# Reshaping a minibinder against TssJ

The target is the type VI secretion system lipoprotein TssJ from a Myxococcales bacterium.

Target sequence: MSRIASFGRPLLLLLATLASACGSGPTQLRVTLESERGANDDSPIPVTILVIYEDSVFDELSRLSASEWFEQAEQRKRDNPEGASFDAITREILPGQRIKEQSIELAGRQADGLVFAGYTAPGRHRARFNPAKRILVVLGVDDLTVVDLAEEE

Starting binder sequence: SEEERARLIKKAILKQFRFDLDNGLIPSFTVKPSTKNPAYRDPEFQKEYRELAAEYGYSVEFV

Backbone model:
């Protein structure tokens, strides 16, 4: 009489590599803002700093001018619940104003950055930055520049 | 220092210019330095700016 052989021993697996990707990006953005005297015909300058977590969203927003961004901003924020795609911080900057370095909490994810400045002069008024670096936003007479302060070689 | 700040600003302007060119910017054929950041008045910066534009097939003059 043959006995029924049962199998059921689990295969021993030695390679269980858990790649923890938690917190793979910056957790804070350090920003200094400076505005030149006479900037924007002595009018306040709305400035939005964007930290963007999705490549497709970055590609889309990087095609906008500042005027297009400010026109679309409220709808895009409504379409971005809980900041899943981007964080947006908007300030009104007066000509000649200087704002000391501030730290903005981020999601700790890989990200790209854009700054839009609402100049009345023609132009895109848009600058890319790396959110992992300290930045200086320089609001000149008719356009902005965003400087990476930690760019050392 | 003011020298280091100026260097970083020039680098940032050129980096932004390249980003815009990659995104299809057609730059102005002339640049008027007197209305812009002081970096635009530096002859070495102007040379770098022209060379960057030339990489994309553009010729730029500073007036």
């Amino acid at each position: 009489m043959s006995r029924i052989a049962s199998f059921g021993r689990p295969l021993l697996l030695l390679l269980a590599t858990l790649a923890s990707a938690c917190g793979s990006g910056p957790t804070q953005l350090r920003v200094t803002l400076e505005s030149e005297r006479g900037a924007n015909d002595d009018s306040p300058i709305p400035v939005t700093i964007l930290v963007i977590y999705e490549d497709s969203v970055f590609d889309e927003l990087s095609r906008l001018s500042a005027s297009e961004w400010f026109e679309q901003a409220e709808q895009r924020k409504r379409d971005n619940p809980e900041g899943a795609s981007f964080d947006a911080i908007t300030r009104e900057i007066l000509p000649g104003q200087r704002i000391k370095e501030q730290s903005i909490e981020l999601a700790g994810r890989q990200a790209d950055g854009l700054v839009f400045a609402g100049y009345t002069a023609p132009g895109r008024h848009r600058a890319r930055f790396n959110p992992a670096k300290r930045i200086l936003v320089v609001l000149g007479v008719d356009d902005l520049t965003v400087v990476d302060l930690a760019e050392e070689e | 220092s003011e020298e280091e700040r100026a260097r970083l600003i020039k680098k940032a302007i050129l980096k932004q210019f390249r980003f815009d060119l990659d995104n299809g910017l057609i730059p102005s054929f002339t640049v008027k330095p007197s209305t812009k950041n002081p970096a635009y008045r530096d002859p070495e910066f102007q040379k770098e700016y022209r060379e960057l534009a030339a990489e994309y097939g553009y010729s730029v003059e500073f007036v």

All structures and binding effects described here come from computation, and none has been measured.

1. What happens with L to F at position 25? This binder loop residue starts out resting against the target's R124. The substitution is expected to help, and the mutant becomes the running best. F25 keeps R124 and also reaches the target's R63 and S65, probably because a broad aromatic ring lies well against long arginine side chains.

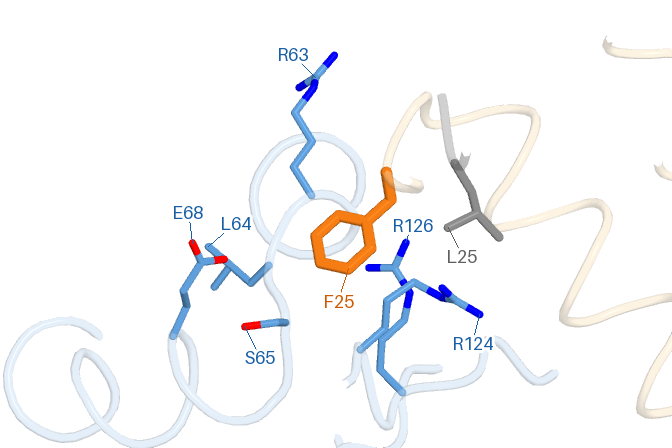
L to F at position 25 near the target's R63, S65 and R124, with the old side chain gray, the new one orange and target residues blue. These views use one predicted model apiece and draw its polar contacts as dashes; only those that persist from model to model count as bonds in the text.

2. How does Q to N at position 16 fare? In the running best, Q16 on the binder's first helix touches the target's A127 and T145 and hydrogen bonds to the backbone of L144 and V146. Shortening it is expected to help, so N16 is carried forward. It still touches A127, but now bonds to the target's backbone at R126 and R128. The shorter amide seems to fit this strand well enough to outweigh a lost salt bridge between binder K11 and target E151.

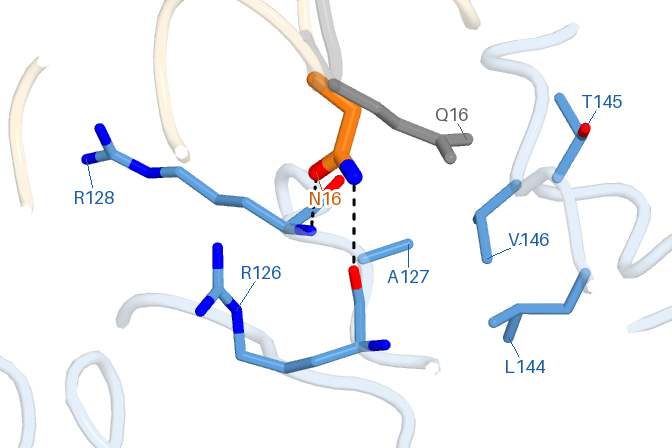
Q to N at position 16, with the target's R126, A127, R128 and L144 to V146.

3. What does P to L at position 33 do? P33 sits in a binder loop and has no lasting contact with TssJ. The substitution is expected to hurt and is dropped. L33 makes no steady contact either, but binder F19 loses the target's L114 and R126, and binder K36 loses its salt bridge to target D142. Proline's rigidity may help position the binder from a distance.

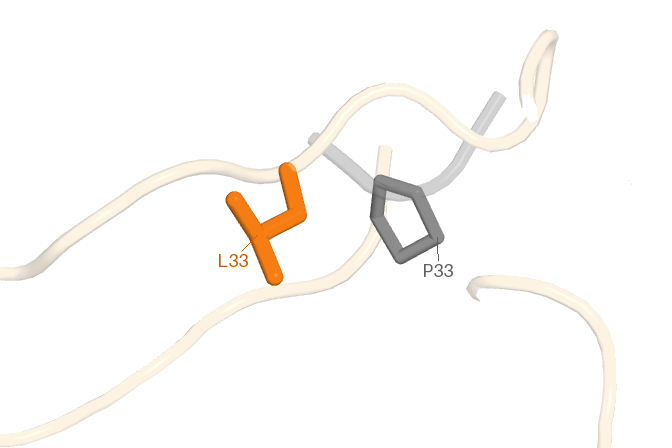
P to L at position 33, with no target residue close enough to draw.

4. What about R to Q at position 5 together with D to N at position 20? These residues on the binder's first helix form salt bridges, R5 with the target's E34 and D20 with its R126. The pair is expected to hurt badly, and the running best stands. The mutant cannot be placed on the target with confidence. Neutral amides cannot form salt bridges, which is a likely cause, though the mutant does not show which loss matters more.

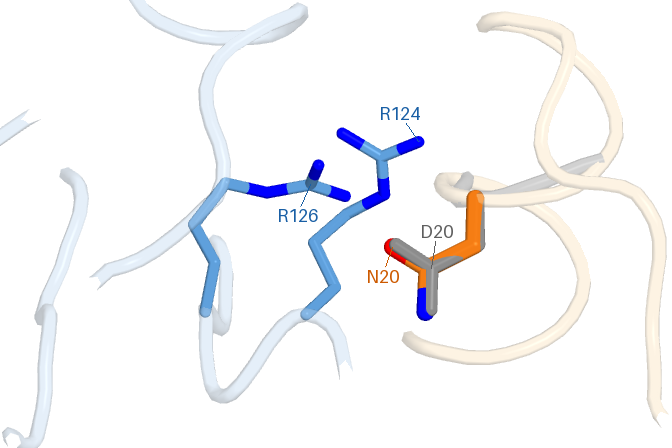
D to N at position 20, overlaid on the earlier design's pose beside the target's R124 and R126.

5. Does I to F at position 26 change anything? I26 follows F25 in the binder's loop but has no steady contact with the target. Predicted binding stays about the same, so I26 remains. The new ring also finds no partner on TssJ, which probably explains the indifference.

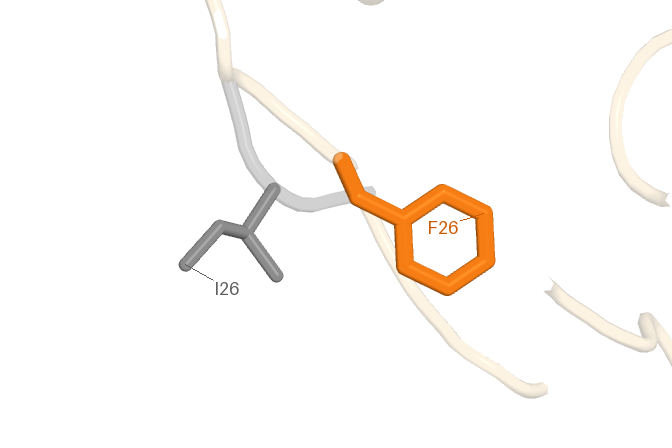
I to F at position 26, with no target residue within drawing range.

6. How does the binder take N to Y at position 16? N16 touches the target's A127 and bonds to the backbone on either side of it. This substitution is expected to hurt a great deal and is discarded. No reliable bound arrangement emerges, so the reason is a guess: tyrosine may be too bulky for a spot where a small amide sits close to the strand.

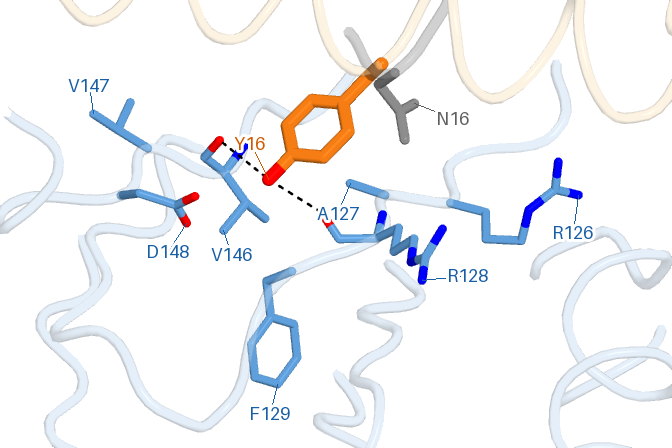
N to Y at position 16, among the target's R126 to F129 and V146 to D148.

7. What comes of S to D at position 1 with F to K at position 29? Both binder residues lie in loops, and neither holds on to the target. Together the substitutions are expected to help, and both enter the running best. The new side chains make no steady contact either. Elsewhere, binder F25 gains the target's S62 and a backbone hydrogen bond to R124, and binder S34 bonds to target D142, while the F19 contact with L114 and the K36 salt bridge disappear. The benefit looks indirect and cannot be assigned to either substitution.

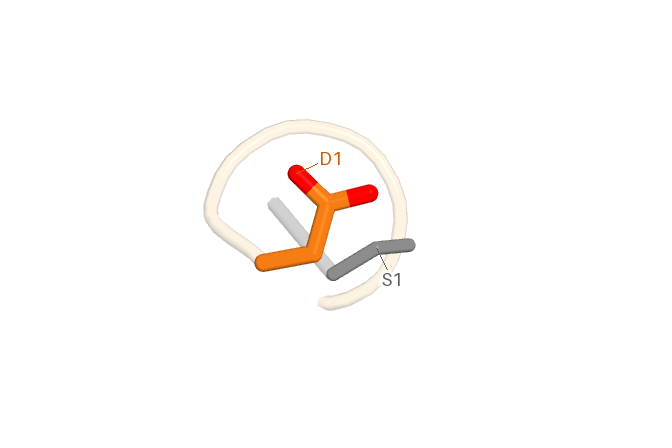
S to D at position 1, with no target residue near enough to show.

8. What is the effect of S to A at position 34? The binder's S34 hydrogen bonds to the target's D142. Removing its hydroxyl is expected to hurt, so serine stays. A34 loses that bond, and binder F25 slips away from the target's S62, R63 and R124. Binder K36 regains its salt bridge to D142, but this and other gains apparently do not compensate. The hydroxyl may help set how the whole binder sits.

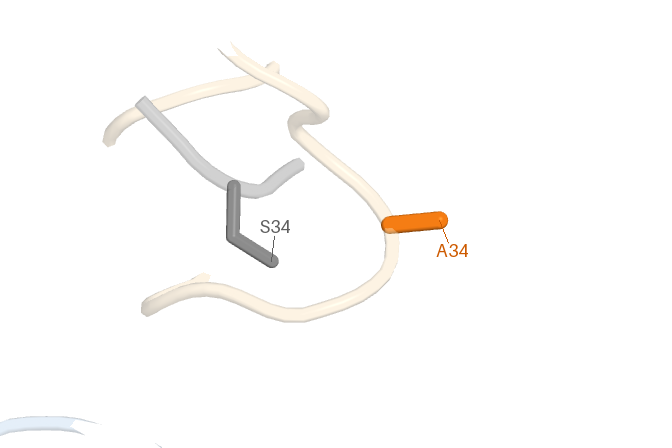
S to A at position 34, with the old binder laid onto the new pose and no target residue close enough to draw.

9. How do L to Y at position 8 and I to N at position 9 fare together? On the binder's first helix, L8 grazes the target's V147 and L149, and I9 rests on its V138. The mutant is expected to hurt binding severely and is set aside. Y8 leans on V147, while N9 gives up V138 and hydrogen bonds to the target's T145. An amide may suit this valine-rich surface poorly, or the tyrosine may crowd it, but their effects cannot be separated.

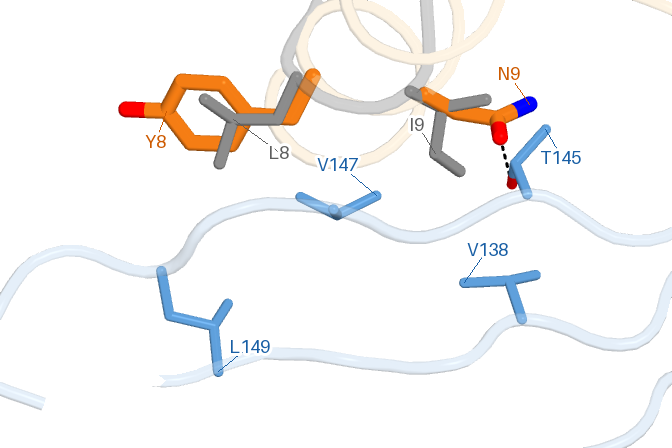
L to Y at position 8 and I to N at position 9, facing the target's V138, T145, V147 and L149.

10. What follows from F to D at position 19 plus F to M at position 25? Binder F19 nestles against the target's F58, S62, R126 and R128, while F25 covers S62 and R63 and bonds through its backbone to R124. The pair is expected to hurt heavily, and both phenylalanines stay. D19 only brushes R128, M25 loses S62, and binder N16 loses R126 and A127. Even beside arginines, a small acid seems a poor replacement for a ring's broad surface, although M25 may share the blame.

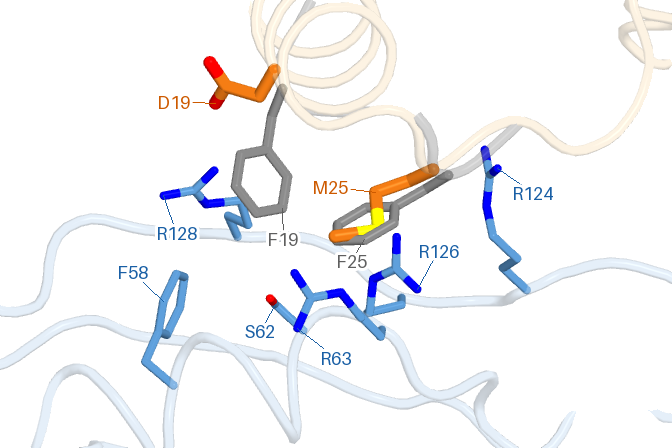
F to D at position 19 and F to M at position 25, with the target's F58, S62, R63, R124, R126 and R128.

11. Where does I to T at position 9 lead? The binder's I9 lies against the target's V138. The substitution is expected to make little difference and is not kept. T9 leaves V138 and lightly touches the target's T145 and V147, while binder A12 loses V147 and N16 loses its bond to R126. Binder R5 picks up target L136. The V138 contact appears dispensable, so its loss alone is unlikely to explain mutant 9.

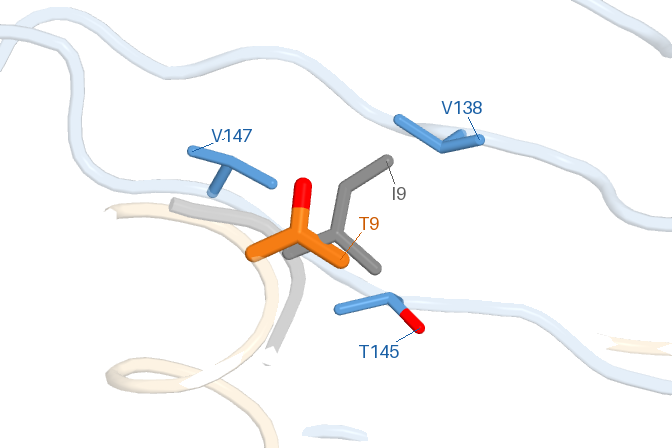
I to T at position 9, beside the target's V138, T145 and V147.

12. What does K to P at position 36 bring? This binder loop residue lies against the target's V141 and D142. Proline here is expected to hurt, and K36 is retained. P36 touches the same residues, but the hydrogen bond to D142 passes from binder S34 to T35. Proline may reshape the loop, and it also removes a positive charge next to an acidic target residue.

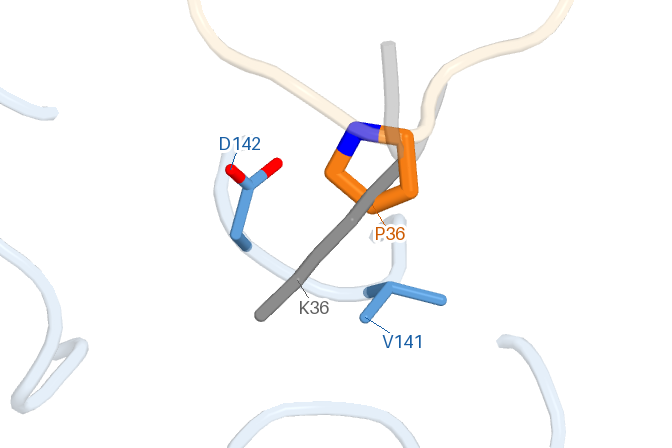
K to P at position 36, next to the target's V141 and D142.

13. And K to P at position 32? The binder's K32 is a loop residue with no steady partner on the target. The substitution is expected to hurt and goes no further. P32 has no partner either, yet binder F25 loses the target's S62 and its bond to R124, and binder K36 loses D142. Restricting the backbone here may shift the loops that do meet TssJ.

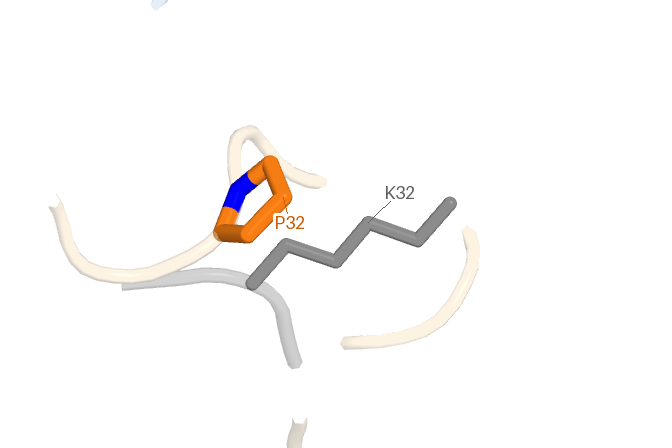
K to P at position 32, with no target residue close enough to appear.

14. What happens with D to E at position 20 and F to W at position 25? Binder D20 pairs with the target's R126, and F25 meets its S62, R63 and R124. Enlarging both is expected to hurt, leaving the running best unchanged. E20 forms salt bridges with R124 and R126, and W25 keeps S62 and R63 but loses the backbone bond to R124. Binder N16 also loses R126, and F19 loses S62 and R126. Either larger side chain, or both, may be displacing its neighbors.

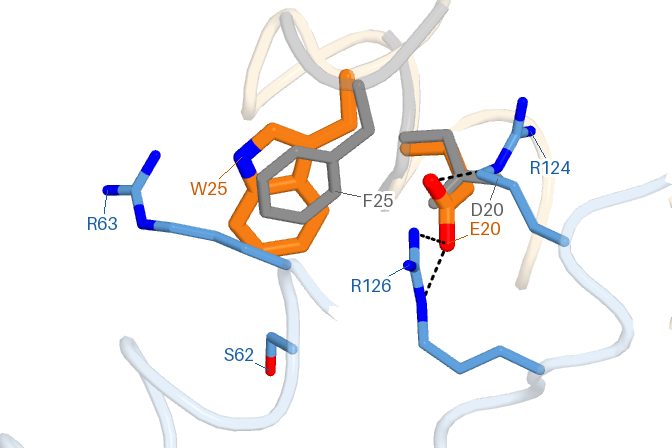
D to E at position 20 and F to W at position 25, with the target's S62, R63, R124 and R126.

15. How does N to Y at position 16 fare now that the binder carries D1 and K29? N16 still touches the target's A127 and bonds to the backbone of R126 and R128. The substitution is again expected to hurt greatly, and asparagine stays. Y16 lies against R128 and keeps that backbone bond, but loses R126 and A127, while binder F19 loses S62 and R126. This supports the idea that tyrosine is too large here.

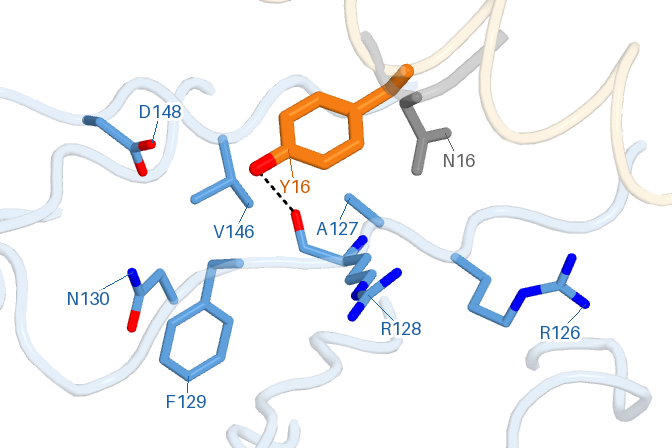
N to Y at position 16, with the target's R126 to N130, V146 and D148.

16. What does I to M at position 9 do? The binder's I9 still rests on the target's V138. The expected effect is about neutral, so isoleucine remains. M9 keeps V138 and extends to the target's T145 and V147. As with threonine, changing the contacts at this position seems to matter little.

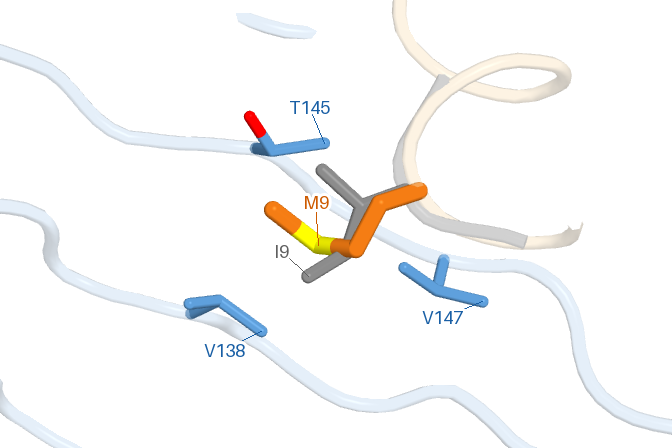
I to M at position 9, with the target's V138, T145 and V147.

The overall best design is mutant 7, which carries S to D at position 1, Q to N at position 16, L to F at position 25 and F to K at position 29. It is predicted to bind far better than the starting design, and its interface is modelled with confidence.

Final binder sequence: DEEERARLIKKAILKNFRFDLDNGFIPSKTVKPSTKNPAYRDPEFQKEYRELAAEYGYSVEFV

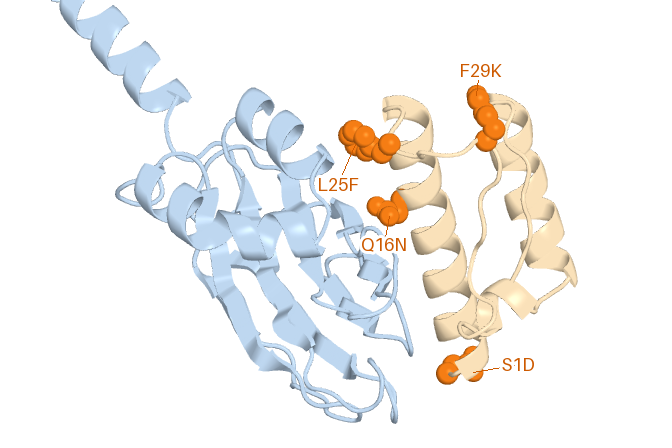
The whole final complex, with the target pale blue, the binder pale orange and side chains that differ from the start as orange spheres.

For TssJ, the predictions favor a binder centered on the strand from R126 to R128 and the helix beside it. They favor a short amide at binder position 16 to bond with that strand's backbone, and phenylalanines at 19 and 25 to cover the target's F58, S62, R63 and nearby arginines. Binder R5 and D20, opposite target E34 and R126, are best kept charged, though they were only neutralized together. Binder K15 adds a salt bridge to target D148, and A12 sits against V147. Near the target's D142, the predictions prefer a hydroxyl at binder position 34 and lysine over proline at 36.

Binder position 9 accepts isoleucine, threonine or methionine, and position 26 accepts isoleucine or phenylalanine. The predictions argue against tyrosine at 16, leucine in place of P33, and proline at 32 or 36. They also disfavor the paired changes tried at 8 and 9, 19 and 25, and 20 and 25. Residues away from the interface deserve attention too, since D1 and K29 together improve predicted binding with no steady target contact of their own.